# Mutations in a minibinder against Immunity protein 50

The target is the bacterial Immunity protein 50.

Target sequence: MLSMRSTTTAVLERKAKVRTSFTTEPYELPWAGEARFFVHALEFDGDDTSLEFITQISPDGLHWCDLDDVRHRVDSVGVTSWLVTGFGQWLRLSCRVTGPEPAATVRIYLVGKS

Starting binder sequence: GLDELILRVFRGIVADGSNEAIDALIYALRDSEELQIRAHRVIYENYHEQDNPGYEVYRRFRRRLEEFFKENQ

All structures and binding outcomes described here are computational predictions, and none comes from an experiment.

## Gln50→Leu

Replacing the binder's loop residue Gln50 with leucine leaves predicted affinity about the same. The glutamine hydrogen-bonds to the backbone of target Val11 and to target Arg14, against which it also rests. Leucine gives up both hydrogen bonds but lies against both residues, and a few contacts appear elsewhere, including between binder Tyr44 and target Tyr27. These gains may offset the lost bonds. The starting design remains the parent sequence, the best so far, from which the next candidate is made.

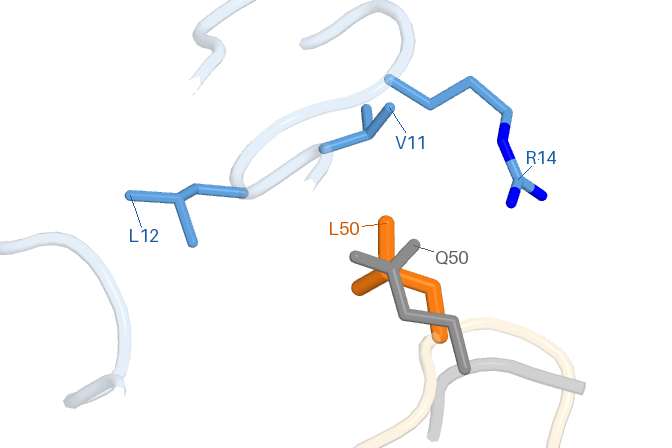
Gln50→Leu beside target Val11, Leu12 and Arg14, with the old side chain in gray, the new one in orange and target residues in blue. Only one of the repeated predictions is pictured each time, with dashes for its possible hydrogen bonds; the description keeps to bonds found in a majority of the models.

## Tyr58→Met

The Tyr58→Met candidate, altered in the binder's fourth helix, scores level with the parent sequence. Tyrosine only grazes target Pro26, and methionine only grazes target Glu25, suggesting a peripheral position. Nearby contacts shift, and binder Glu66 loses its salt bridge to target Arg92, with no evident net cost. Tyr58 is retained.

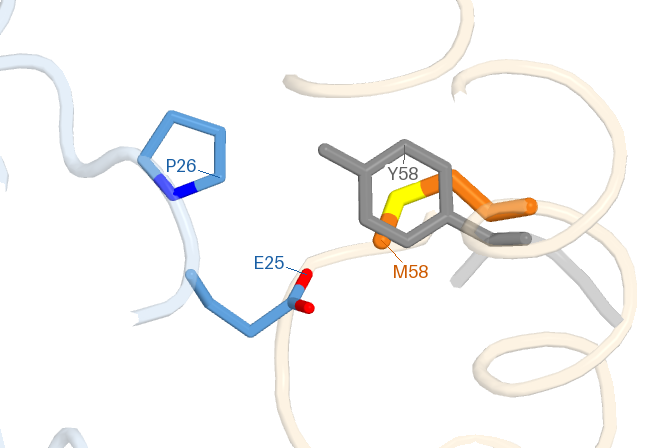
Tyr58→Met with target Glu25 and Pro26.

## His40→Phe

Phenylalanine in place of His40, in the binder's third helix, gives a better predicted binder. Histidine sits against target Gly61, Leu62 and Trp90 and hydrogen-bonds to the backbone of target Asp60. Phenylalanine keeps the packing without the hydrogen bond. A nonpolar ring probably suits the leucine and tryptophan surface well enough to outweigh that loss, since it costs less to remove from water than histidine does. The mutation is carried forward.

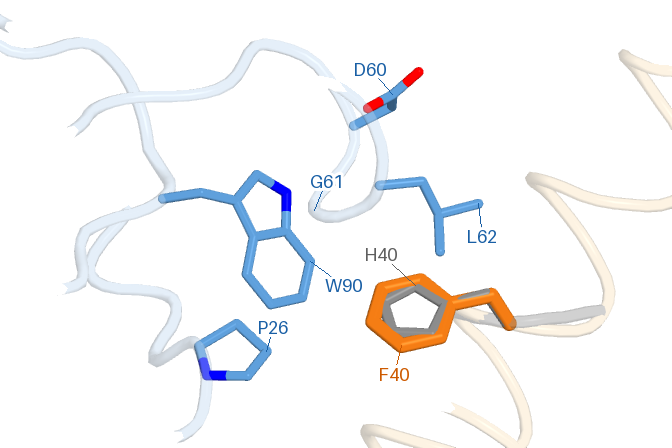
His40→Phe among target Pro26, Asp60, Gly61, Leu62 and Trp90.

## Glu49→Met

Predicted affinity is essentially unchanged by Glu49→Met. This binder loop residue brushes target Tyr27 as a glutamate and makes no lasting contact as a methionine. The added hydrophobic side chain apparently finds nothing to bury itself against, and the parent sequence keeps Glu49.

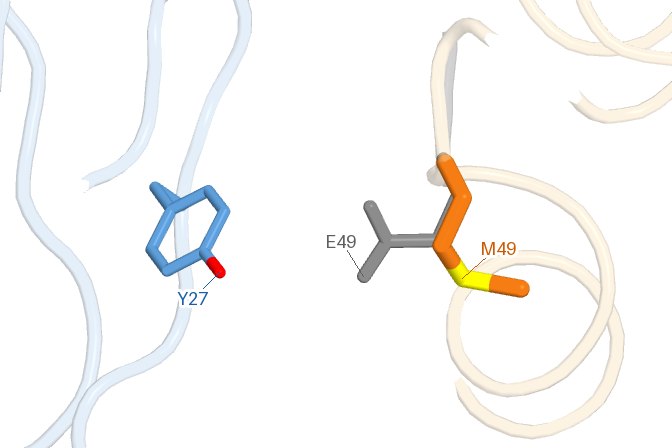
Glu49→Met near target Tyr27.

## Arg59→Asn

With Arg59→Asn in the fourth helix, the binder scores below the parent sequence. Arginine lies along target Glu25 and forms a salt bridge with it, whereas the short, neutral asparagine hardly reaches it. Binder Arg62 also loses its salt bridge to Glu25, though it now packs there, and binder Tyr55 gains packing and a hydrogen bond with the same glutamate. These neutral contacts seem an inadequate substitute for charge pairing, and Arg59 stays.

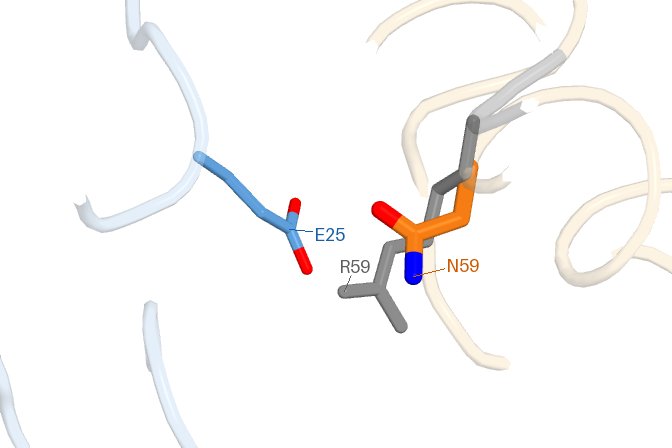
Arg59→Asn beside target Glu25.

## Gln50→Trp

Tryptophan at binder position 50 performs about as well as glutamine in silico. Its ring rests on target Arg14, but the hydrogen bonds to that residue and to the target Val11 backbone disappear. As with leucine, packing appears able to stand in for the polar contacts without improving on them. The mutation is not adopted.

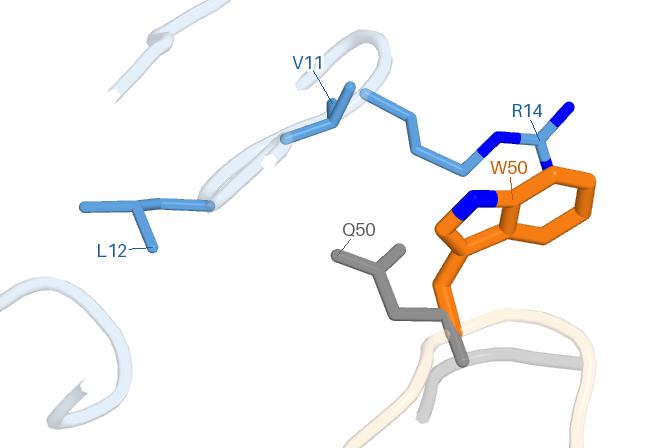
Gln50→Trp with target Val11, Leu12 and Arg14.

## Glu33→Ile

Predicted affinity is lower when Glu33, in the binder's third helix, becomes isoleucine. The glutamate lies close to the like charge of target Asp60, but it also hydrogen-bonds to target His63. Isoleucine removes both interactions and makes no steady contact of its own. The hydrogen bond may therefore be worth more than the repulsion costs. Glu33 is kept.

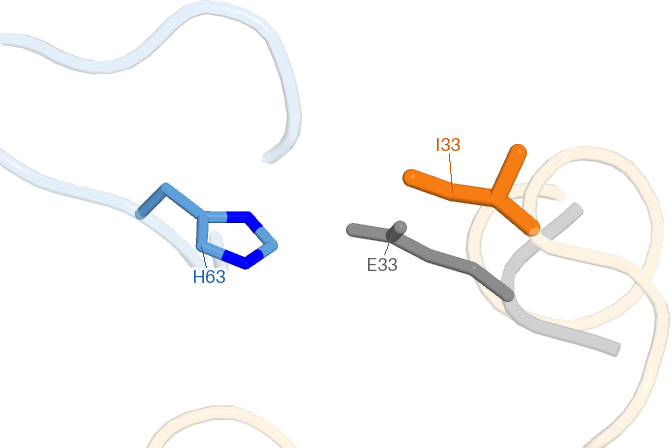
Glu33→Ile near target His63.

## Phe40→Ala

The Phe40→Ala candidate scores far below the parent sequence. Where the binder's phenyl ring spans target Gly61, Leu62 and Trp90, a methyl group reaches only Leu62, probably leaving the hydrophobic patch poorly covered. Binder Arg62 also loses its salt bridge to target Glu25 and its contact with Pro26. New polar interactions, including a salt bridge from binder Arg59 to target Glu13, do not rescue the candidate, and Phe40 remains.

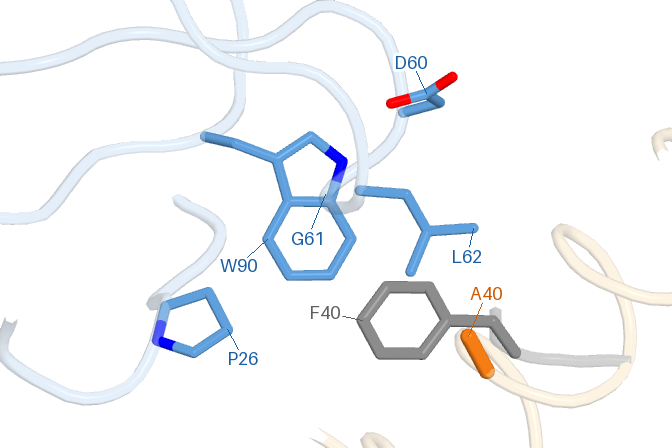
Phe40→Ala among target Pro26, Asp60, Gly61, Leu62 and Trp90.

## Tyr44→Phe

Changing Tyr44 to phenylalanine in the third helix makes a much poorer predicted binder. The tyrosine packs against target Glu28 and Trp90 and hydrogen-bonds to the Glu28 backbone. Phenylalanine still touches Trp90, but it lacks the hydrogen bond and meets target Tyr27 instead of Glu28. Because the side chains differ only by a hydroxyl, that group's bond to the backbone is likely an important anchor. The parent sequence keeps Tyr44.

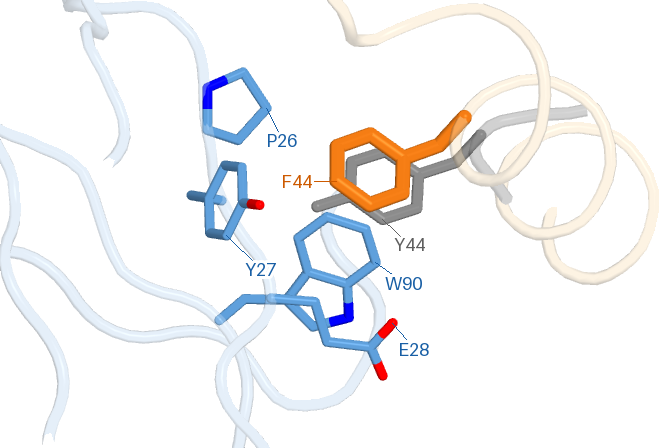
Tyr44→Phe with target Pro26, Tyr27, Glu28 and Trp90.

## Tyr55→Phe

The Tyr55→Phe mutation, in the binder's fourth helix, raises predicted affinity. Tyrosine makes only glancing contact with target Glu25, while phenylalanine settles against it, plausibly along the nonpolar part of its side chain. Binder Glu33 also no longer lies close to the like charge of target Asp60. Unlike the hydroxyl of Tyr44, this one has no hydrogen bond to the target in the parent sequence, which may be why it is dispensable. Phe55 joins Phe40 in the new parent sequence.

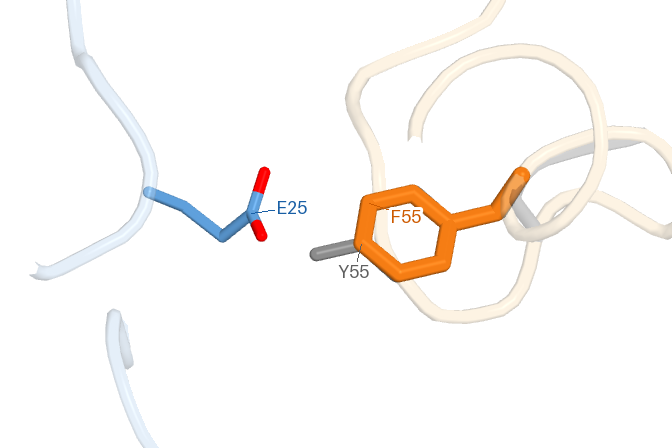
Tyr55→Phe beside target Glu25.

## Leu65→Phe

A binder carrying Leu65→Phe in its fourth helix underperforms by a wide margin in silico. Both side chains contact target Leu62, and binder Arg59 even gains a salt bridge to target Glu13, so the contacts do not explain the loss. The larger, rigid ring may fit poorly in a space suited to leucine. Leu65 is retained.

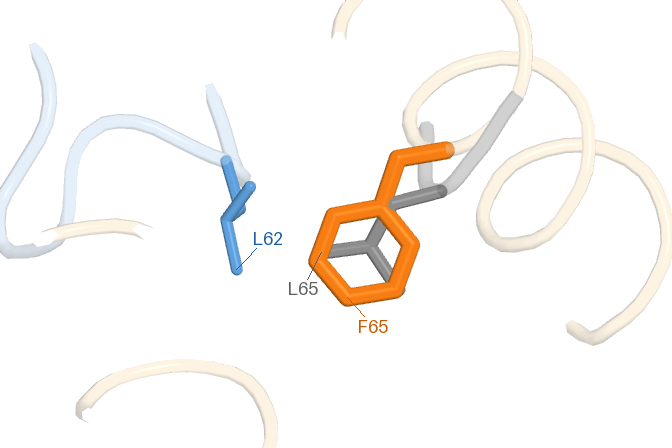
Leu65→Phe beside target Leu62.

## Phe40→Glu

Glutamate in place of binder Phe40 sharply lowers predicted affinity. The complex cannot be modelled reliably, so no contacts can be assigned to the new side chain. A reasonable inference is that a carboxylate is costly to bury where the ring covers target Gly61, Leu62 and Trp90. The candidate is set aside.

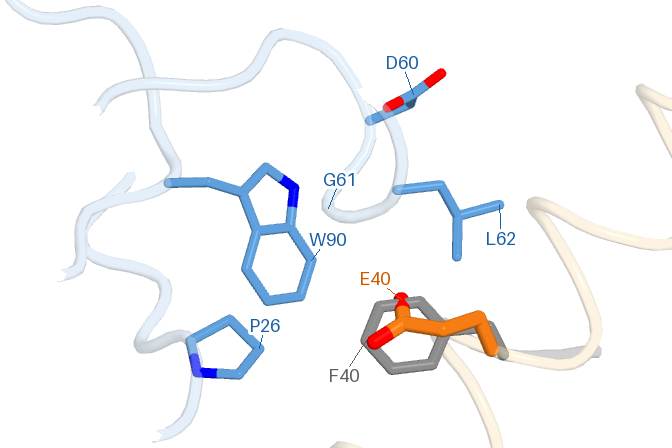
Phe40→Glu with target Pro26, Asp60, Gly61, Leu62 and Trp90.

## Arg59→Asn alongside Phe55

Made in the parent sequence that now carries Phe55, Arg59→Asn scores far below it. Asparagine again scarcely touches target Glu25, and the salt bridges from binder positions 59 and 62 are both lost. The penalty is larger than before, perhaps because Phe55 cannot supply the compensating hydrogen bond that Tyr55 can. Arg59 stays in place.

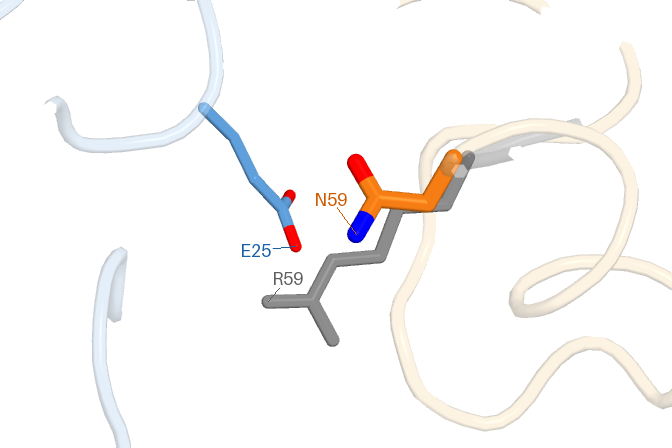
Arg59→Asn near target Glu25.

## Arg62→Gln

The fourth-helix mutation Arg62→Gln yields a poorer predicted binder. Glutamine preserves the contact with target Pro26 but cannot form the salt bridge to Glu25, and binder Arg59 loses its own bridge as well. Extra packing by binder Phe40 and Tyr44 does not make up the difference. The two arginines appear to support each other around this acidic residue, and both are kept.

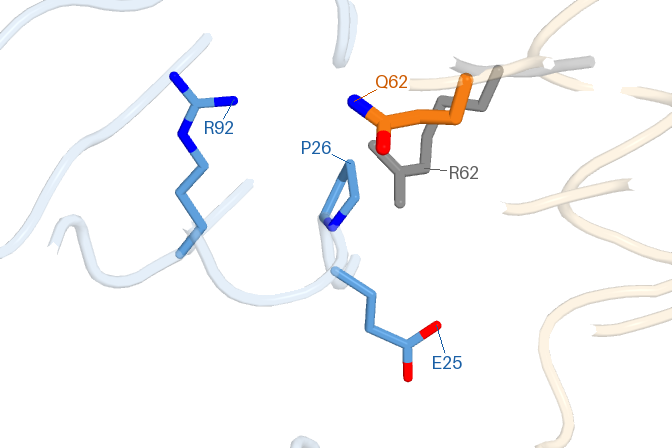
Arg62→Gln with target Glu25, Pro26 and Arg92.

## Phe40→Leu

Predicted affinity is much lower with leucine in place of binder Phe40. Leucine maintains contact with target Gly61 and Leu62 but not with Trp90. Histidine and phenylalanine both reach that tryptophan, whereas alanine and leucine do not, which suggests that the position needs an aromatic ring and that hydrophobicity alone is insufficient. The parent sequence is unchanged.

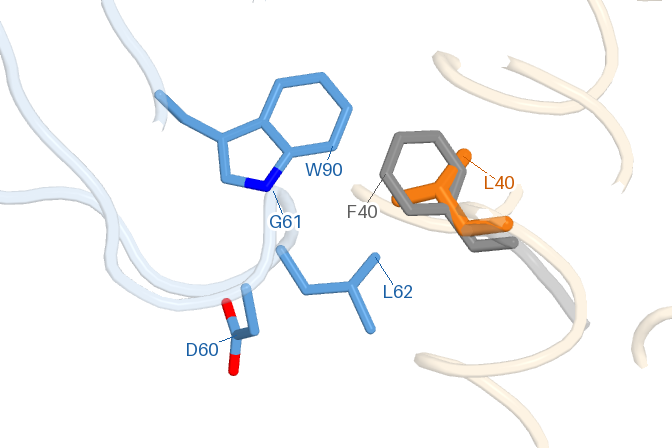
Phe40→Leu among target Asp60, Gly61, Leu62 and Trp90.

## Ile37→Tyr

The Ile37→Tyr candidate, altered in the binder's third helix, falls far below the parent sequence in silico. Either side chain rests against target Asp60, and elsewhere binder His48 loses contact with target Tyr27. These differences do not readily account for so large a drop, although tyrosine's bulk could disturb the way the helix sits. Ile37 remains.

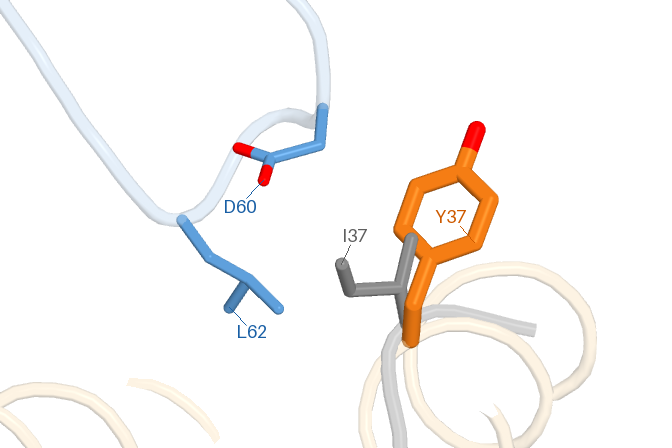
Ile37→Tyr with target Asp60 and Leu62.

## Phe69→Ile

With Phe69→Ile, near the end of its fourth helix, the binder outperforms the parent sequence in silico. Both residues lie against target Leu62 and His63, so no new partner explains the gain. The smaller, branched side chain may simply fit this loop more comfortably. Ile69 is carried forward.

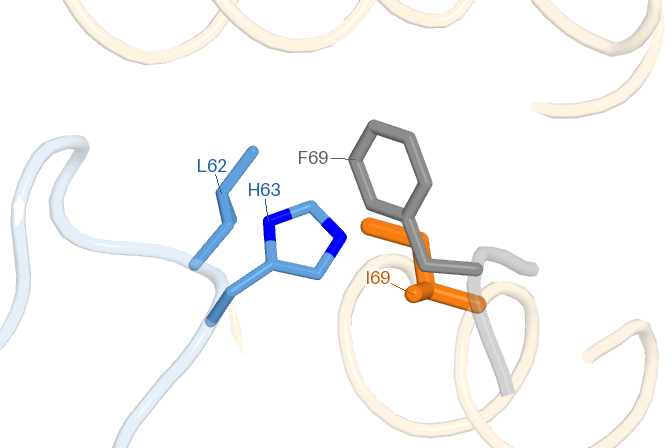
Phe69→Ile beside target Leu62 and His63.

## Asn46→Gln

Lengthening binder Asn46 to glutamine makes no appreciable difference to predicted affinity. Neither amide holds a contact with the target from this third-helix position, consistent with the neutral result. Asn46 is retained.

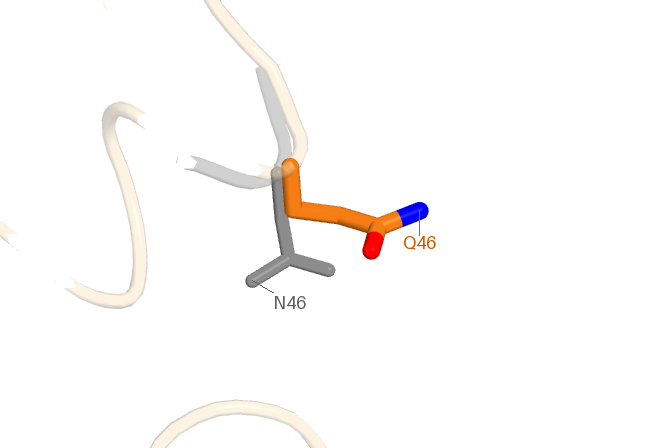
Asn46→Gln, with no target residue close enough to be drawn.

## His40→Phe/Tyr55→Phe/Phe69→Ile

The best design of the series carries His40→Phe/Tyr55→Phe/Phe69→Ile. It scores far above the starting design, and its interface is predicted with confidence.

Final binder sequence: GLDELILRVFRGIVADGSNEAIDALIYALRDSEELQIRAFRVIYENYHEQDNPGFEVYRRFRRRLEEFIKENQ

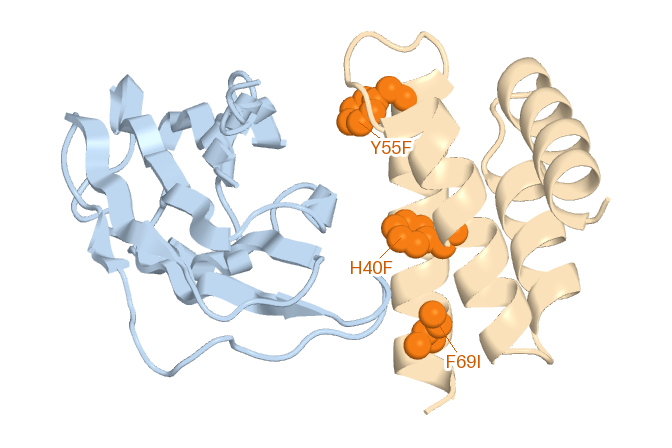
The final complex, with the target in pale blue, the binder in pale orange and the side chains of His40→Phe/Tyr55→Phe/Phe69→Ile as orange spheres.

The predictions favor a binder whose third and fourth helices cover the target's Asp60 to His63 loop and Trp90 with closely fitting, mostly nonpolar side chains. Binder position 40 does best with phenylalanine, which spans target Gly61, Leu62 and Trp90, while position 44 calls for tyrosine, with its hydrogen bond to the target Glu28 backbone. Around them, the binder's aliphatic Ile37, Leu65 and Ile69 are each preferred to the aromatic alternative compared with them.

At target Glu25, the predictions favor arginines at binder positions 59 and 62, with phenylalanine packed alongside at 55. Binder Glu66 pairs with target Arg92 in the final model, although no mutation tests it directly. Binder Gln50 hydrogen-bonds to the backbone of target Val11 and Leu12 but tolerates the replacements tried, as do positions 46, 49 and 58.

The changes to avoid in the binder, on these predictions, are a small, aliphatic or acidic residue at 40, loss of the hydroxyl at 44, aromatic bulk at 37 or 65, a neutral amide in place of either arginine, and isoleucine in place of Glu33.